# Side-chain swaps in a minibinder against a bacterial sulfurtransferase

Our target is a bacterial sulfurtransferase: MDVIETDAEGYLRDLSQWSRDVAKRIARDAGVTLGPDHWRLIGVVRDFYGETGVSPAMRPLVKLARERLGDEFGSSIALMRLFPGNPAKLVAKVGGLPRPTNCL

We start from this minibinder: MSLRELKRRLLHHARRARRNIANPRIVRNALKHIRRLRRQISRALARQRTRRSKRAGRRLLVLADAIIEDIEDEAAAQ

All structures and binding effects here are predicted by computer, and none is measured at the bench.

## 1. R18F and D73I

We begin with binder Arg18, on helix 1, which rests against target Val54, and binder Asp73, on helix 3, which makes a backbone hydrogen bond to target Asn102. Together, the swaps are expected to enhance affinity greatly.

Phe18 covers target Thr52 and Val54, while Ile73 gives up the hydrogen bond and meets target Ala57 and Pro60. Burying more nonpolar surface probably helps, though we cannot divide the credit. This mutant becomes the parent sequence, the design we build on and compare against.

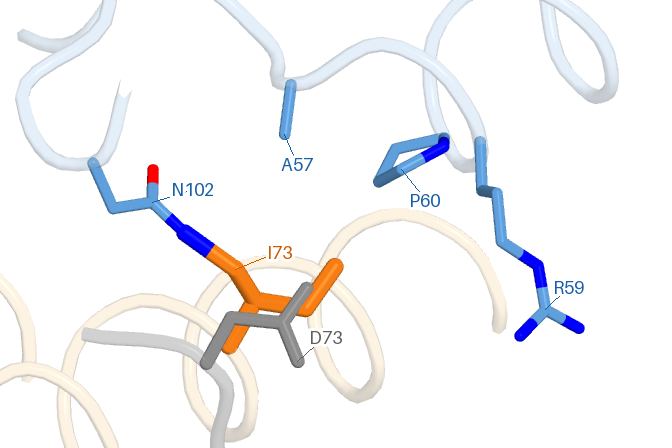
D73I near target Ala57, Pro60 and Asn102, with the old side chain gray, the new one orange and target residues blue. Each close-up shows one of several predicted models, with close polar atoms joined by dashes; a bond that most other predictions lack is treated as absent in the text.

## 2. L63F

Binder Leu63, on helix 3, touches target Phe48. What happens if we make it aromatic too? The predicted effect is strongly negative, and no reliable binding arrangement emerges. The site may lack room for a rigid ring.

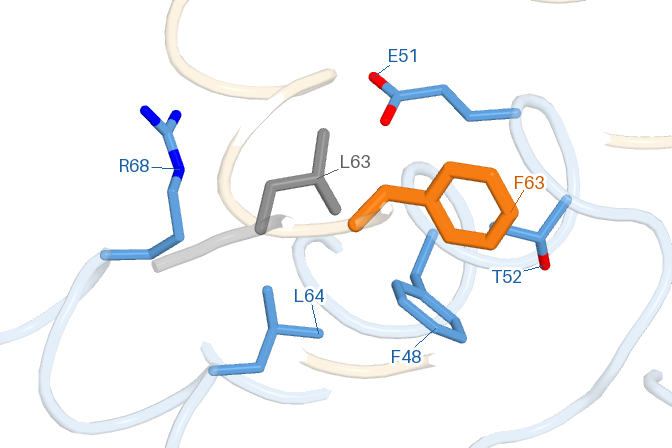
L63F beside target Phe48, Leu64 and Arg68.

## 3. R15Y and L63W

Binder Arg15, on helix 1, hydrogen-bonds to the backbone of target Glu51 and touches target Thr52. We change it along with Leu63, the neighbor of target Phe48. The pair is predicted to be highly deleterious, leaving the binder's placement uncertain. Crowding at position 63 would fit again, but losing the arginine's hydrogen bond could also matter.

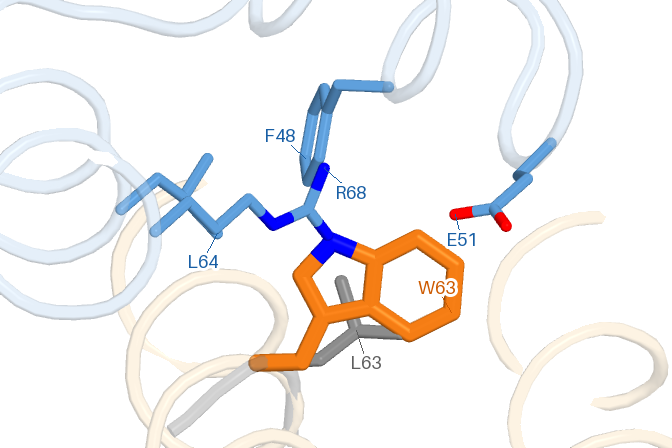
L63W, overlaid on the parent's pose, near target Phe48 and Leu64.

## 4. E69V

On helix 3, binder Glu69 forms salt bridges with target Arg59 and Lys63 and touches target Pro60. Valine is expected to reduce affinity sharply. We get no trustworthy complex, plausibly because a short nonpolar side chain cannot pair with those positive charges.

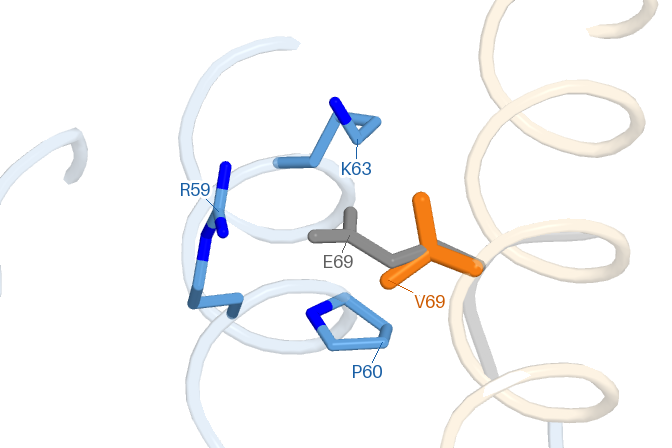
E69V, laid onto the parent's pose, with target Arg59, Pro60 and Lys63.

## 5. F18W and D70Y

Binder Phe18 lies on target Thr52 and Val54. Binder Asp70, on helix 3, hydrogen-bonds to the backbone of target Ala57 and touches target Pro60. Enlarging both has a large negative predicted effect, with no convincing docking. Either ring could be too bulky.

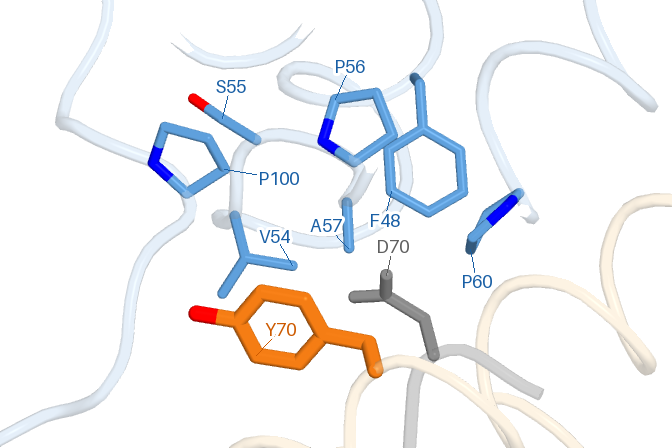
D70Y among target Pro56, Ala57 and Pro60.

## 6. R59K and E74D

The binder has its own Arg59, on helix 3, lying against target Glu67 and the like-charged Arg68. Further along, binder Glu74 touches target Thr101. Both swaps keep the charge and shorten the side chain.

Predicted affinity falls steeply, and the binding mode is unresolved. Reach or shape seems to matter at one or both positions.

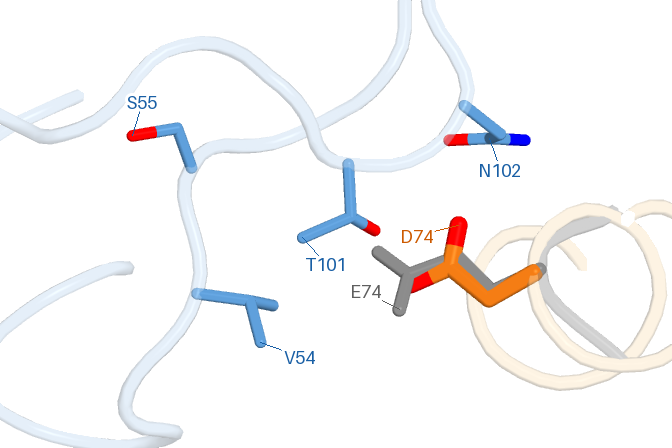
E74D, superimposed on the parent's pose, near target Thr101 and Asn102.

## 7. L11H and A66L

Binder Leu11, on helix 1, leans on target Glu51, and binder Ala66, on helix 3, sits against target Pro60 and Leu64. This mutant is predicted to be severely deleterious and cannot be placed reliably. Leucine may overfill the alanine's space, though the more polar histidine could contribute.

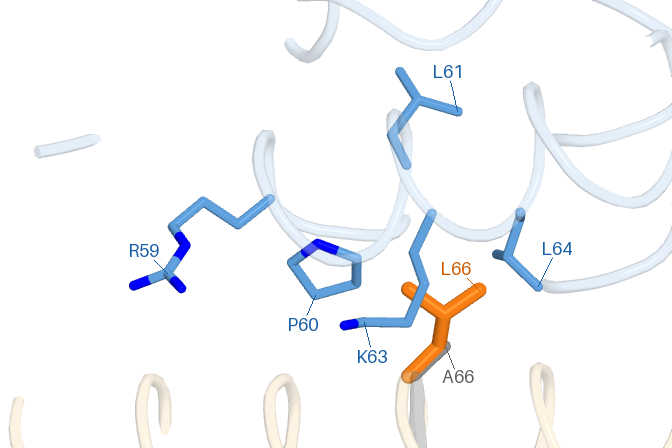
A66L, overlaid on the parent's pose, facing target Pro60 and Leu64.

## 8. L11Y and D70I

We return to binder Leu11, beside target Glu51, and binder Asp70, which contacts target Ala57 and Pro60. These swaps are expected to reduce affinity substantially.

Tyr11 reaches target Glu51 and Thr52, and Ile70 meets target Phe48, Pro56 and Pro60 but loses the hydrogen bond. Target Glu51 switches its salt bridge from binder Lys7 to Arg15, while binder Arg15 and Ile67 leave target Thr52. The new packing apparently fails to repay this disruption.

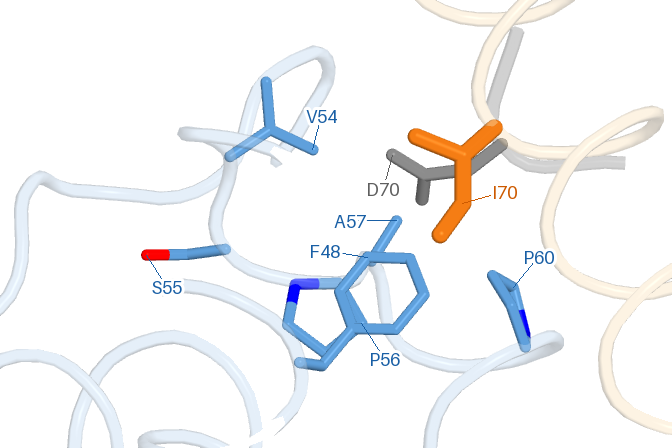
D70I with target Phe48, Pro56, Ala57 and Pro60.

## 9. R55L and D70P

Binder Arg55, on helix 3, only grazes target Glu67, while binder Asp70 holds the backbone of target Ala57. The combination is predicted to be neutral, so we keep the parent sequence.

Leu55 stays peripheral. Pro70 touches target Pro60 and Leu104, while binder Glu69 and Ile73 lose contact with that target proline. The aspartate's hydrogen bond therefore looks replaceable, perhaps offset here by new packing.

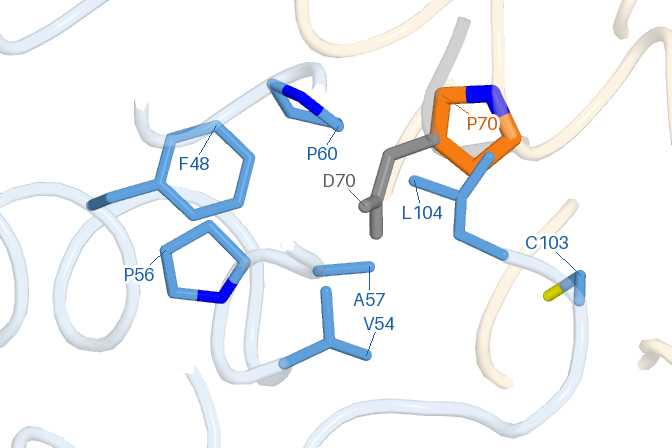
D70P near target Ala57, Pro60 and Leu104.

## 10. R55Y

Now we change only binder Arg55, with its glancing contact to target Glu67. The predicted effect is large and negative, and no dependable pose results. So slight a contact does not explain this.

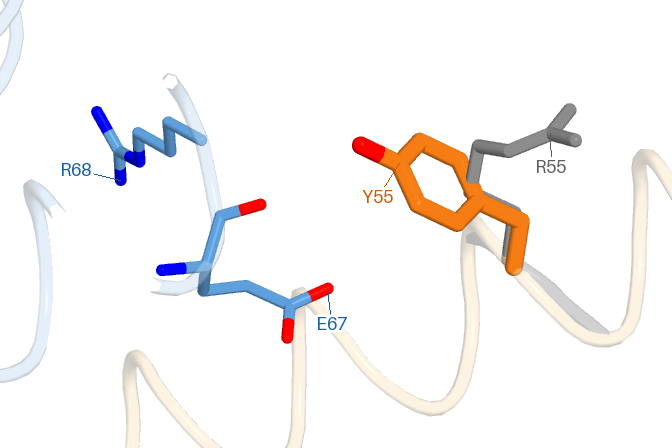
R55Y, laid onto the parent's pose, near target Glu67 and Arg68.

## 11. K7R and V62M

Binder Lys7, on helix 1, forms a salt bridge with target Glu51. Binder Val62, on helix 3, nestles against target Lys63 and Glu67. We see a major drop in predicted affinity, without a well-defined complex. Both replacements are longer and may fit poorly, but we cannot separate them.

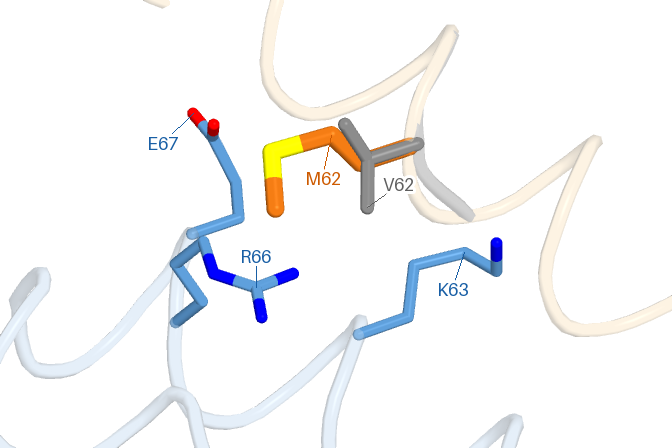
V62M, superimposed on the parent's pose, beside target Lys63 and Glu67.

## 12. R59E

Binder Arg59 touches target Glu67 and sits close to the positive target Arg68. Suppose we reverse its charge. The swap is predicted to be strongly deleterious, and the docking becomes uncertain. Repulsion from target Glu67 may outweigh any attraction to Arg68, or the arginine's packing may be missed.

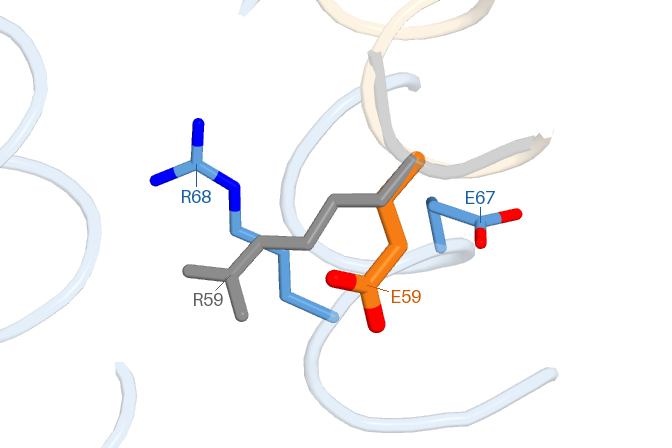
R59E, overlaid on the parent's pose, with target Glu67 and Arg68.

## 13. F18Y

Here we add a hydroxyl to binder Phe18, the ring over target Thr52 and Val54. This is expected to enhance affinity, and the mutant becomes the parent sequence.

Tyr18 touches the same residues, so the contacts do not explain the gain. Perhaps the hydroxyl suits partly polar surroundings while the ring preserves the packing.

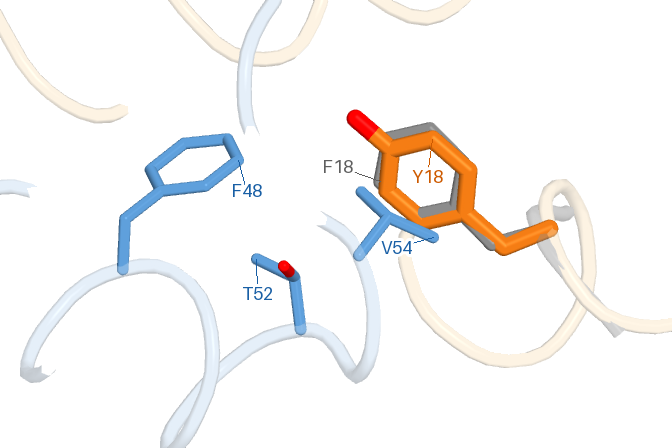
F18Y beside target Phe48, Thr52 and Val54.

## 14. A66W

Binder Ala66 presents just a methyl group to target Pro60 and Leu64. With tryptophan, the predicted effect is heavily negative. Trp66 contacts target Phe48 and Pro60, and the binder adopts a different pose. As with leucine earlier, bulk probably prevents helix 3 from seating closely.

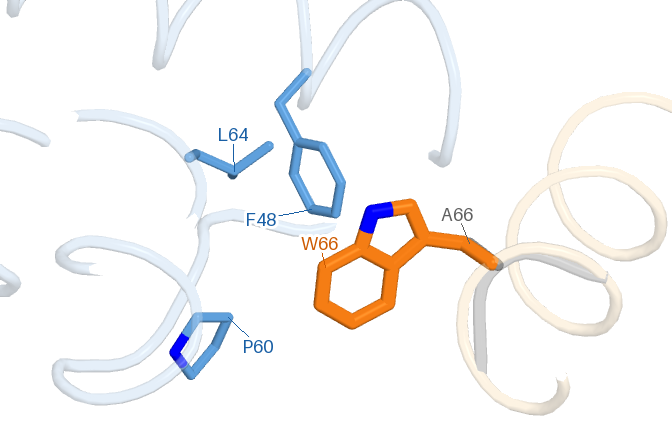
A66W, with the old binder laid onto the new pose, near target Phe48, Pro60 and Leu64.

## 15. E69Y and E74L

Binder Glu69 pairs with target Arg59 and Lys63, and binder Glu74 hydrogen-bonds to target Thr101 in this parent sequence. Replacing both is expected to reduce affinity.

Tyr69 hydrogen-bonds to target Arg59 and keeps its packing, but the salt bridges disappear. Leu74 touches target Thr101 and Asn102 without a hydrogen bond. Binder Asp65 also leaves target Lys63, and binder Asp70 and Ile73 let go of target Ala57. Tyrosine seems only a partial substitute for the charge, though both swaps may contribute.

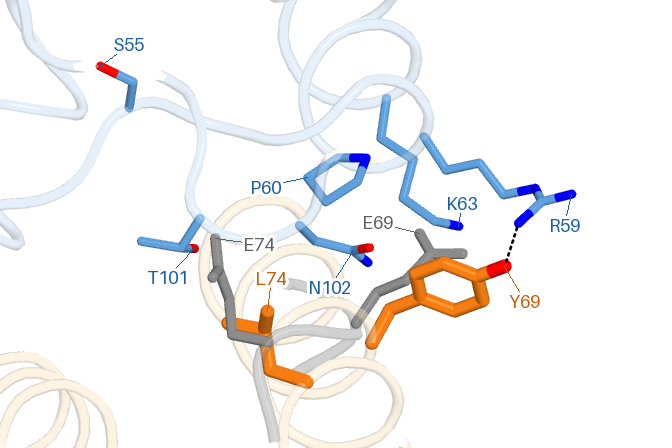
E69Y and E74L with target Arg59, Lys63, Thr101 and Asn102.

## 16. L63T and E74M

Binder Leu63 contacts target Phe48, and binder Glu74 bonds to target Thr101. Predicted affinity is essentially unchanged by these swaps, and the parent sequence stays.

Thr63 hydrogen-bonds to target Arg68, while Met74 simply rests on target Thr101. Binder Arg59 loses target Glu67, and binder Asp65 loses target Lys63. Gains and losses may cancel, and position 63 appears to accept a smaller residue more readily than a ring.

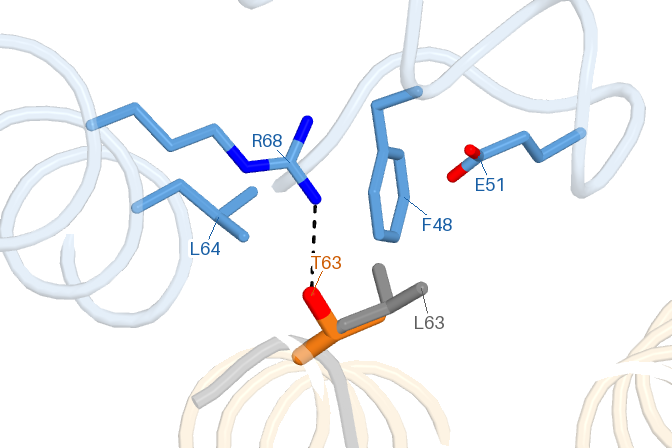
L63T near target Phe48 and Arg68.

## 17. R59K and E69R

Binder Arg59 lies along target Glu67 and Arg68, while binder Glu69 bridges target Arg59 and Lys63. This pair of swaps is predicted to be very deleterious, yielding no credible complex. Arg69 would face positive charges, so repulsion is likely, although the lysine may share the blame.

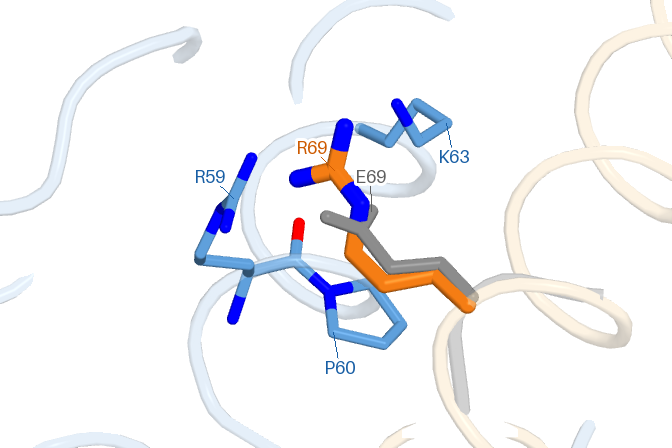
E69R, laid onto the parent's pose, facing target Arg59 and Lys63.

## 18. R59L and A77G

Binder Arg59 contacts target Glu67 and Arg68, and binder Ala77, near the end of helix 3, just brushes target Asn102. The predicted effect is strongly negative, with no settled placement. Leucine lacks arginine's reach and charge, and glycine can loosen a helix, so either could be responsible.

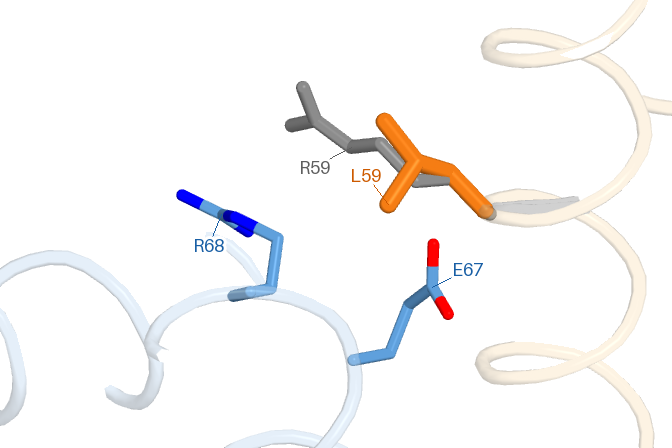
R59L, superimposed on the parent's pose, beside target Glu67 and Arg68.

## What this target wants

Our best predicted design is mutant 13, which carries R18Y and D73I and ranks far above the start: MSLRELKRRLLHHARRAYRNIANPRIVRNALKHIRRLRRQISRALARQRTRRSKRAGRRLLVLADAIIEDIEIEAAAQ

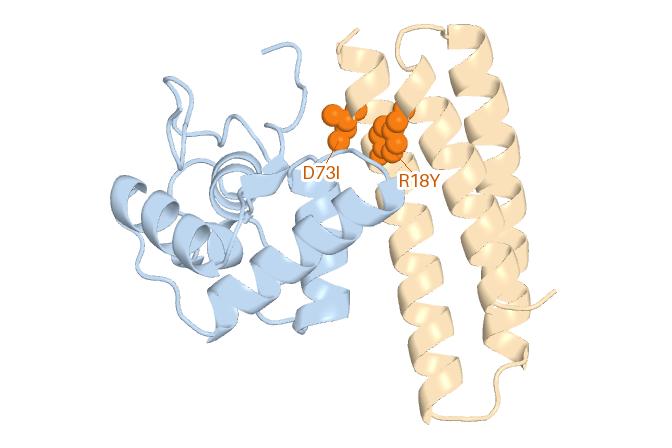
The final complex, with the target pale blue, the binder pale orange and side chains that differ from the start as orange spheres.

The predictions favor an aromatic ring at binder position 18, preferably tyrosine, over target Thr52 and Val54, together with isoleucine at 73 against target Ala57 and Pro60. Along helix 3, they favor a small Ala66, a modestly sized residue at 63, and a negative Glu69 facing target Arg59 and Lys63. They also favor keeping binder Arg59, despite its like-charged neighbor, and binder Arg55 over tyrosine.

With less certainty, since the evidence comes from paired swaps, they support retaining binder Lys7, Leu11 and Arg15 around target Glu51, along with binder Val62. Binder positions 70 and 74 show some latitude, accepting proline and methionine respectively in the pairs tried.

What the predictions most clearly tell us to avoid is added bulk at binder positions 63 and 66, loss of the negative charge at 69, and charge reversal at 59.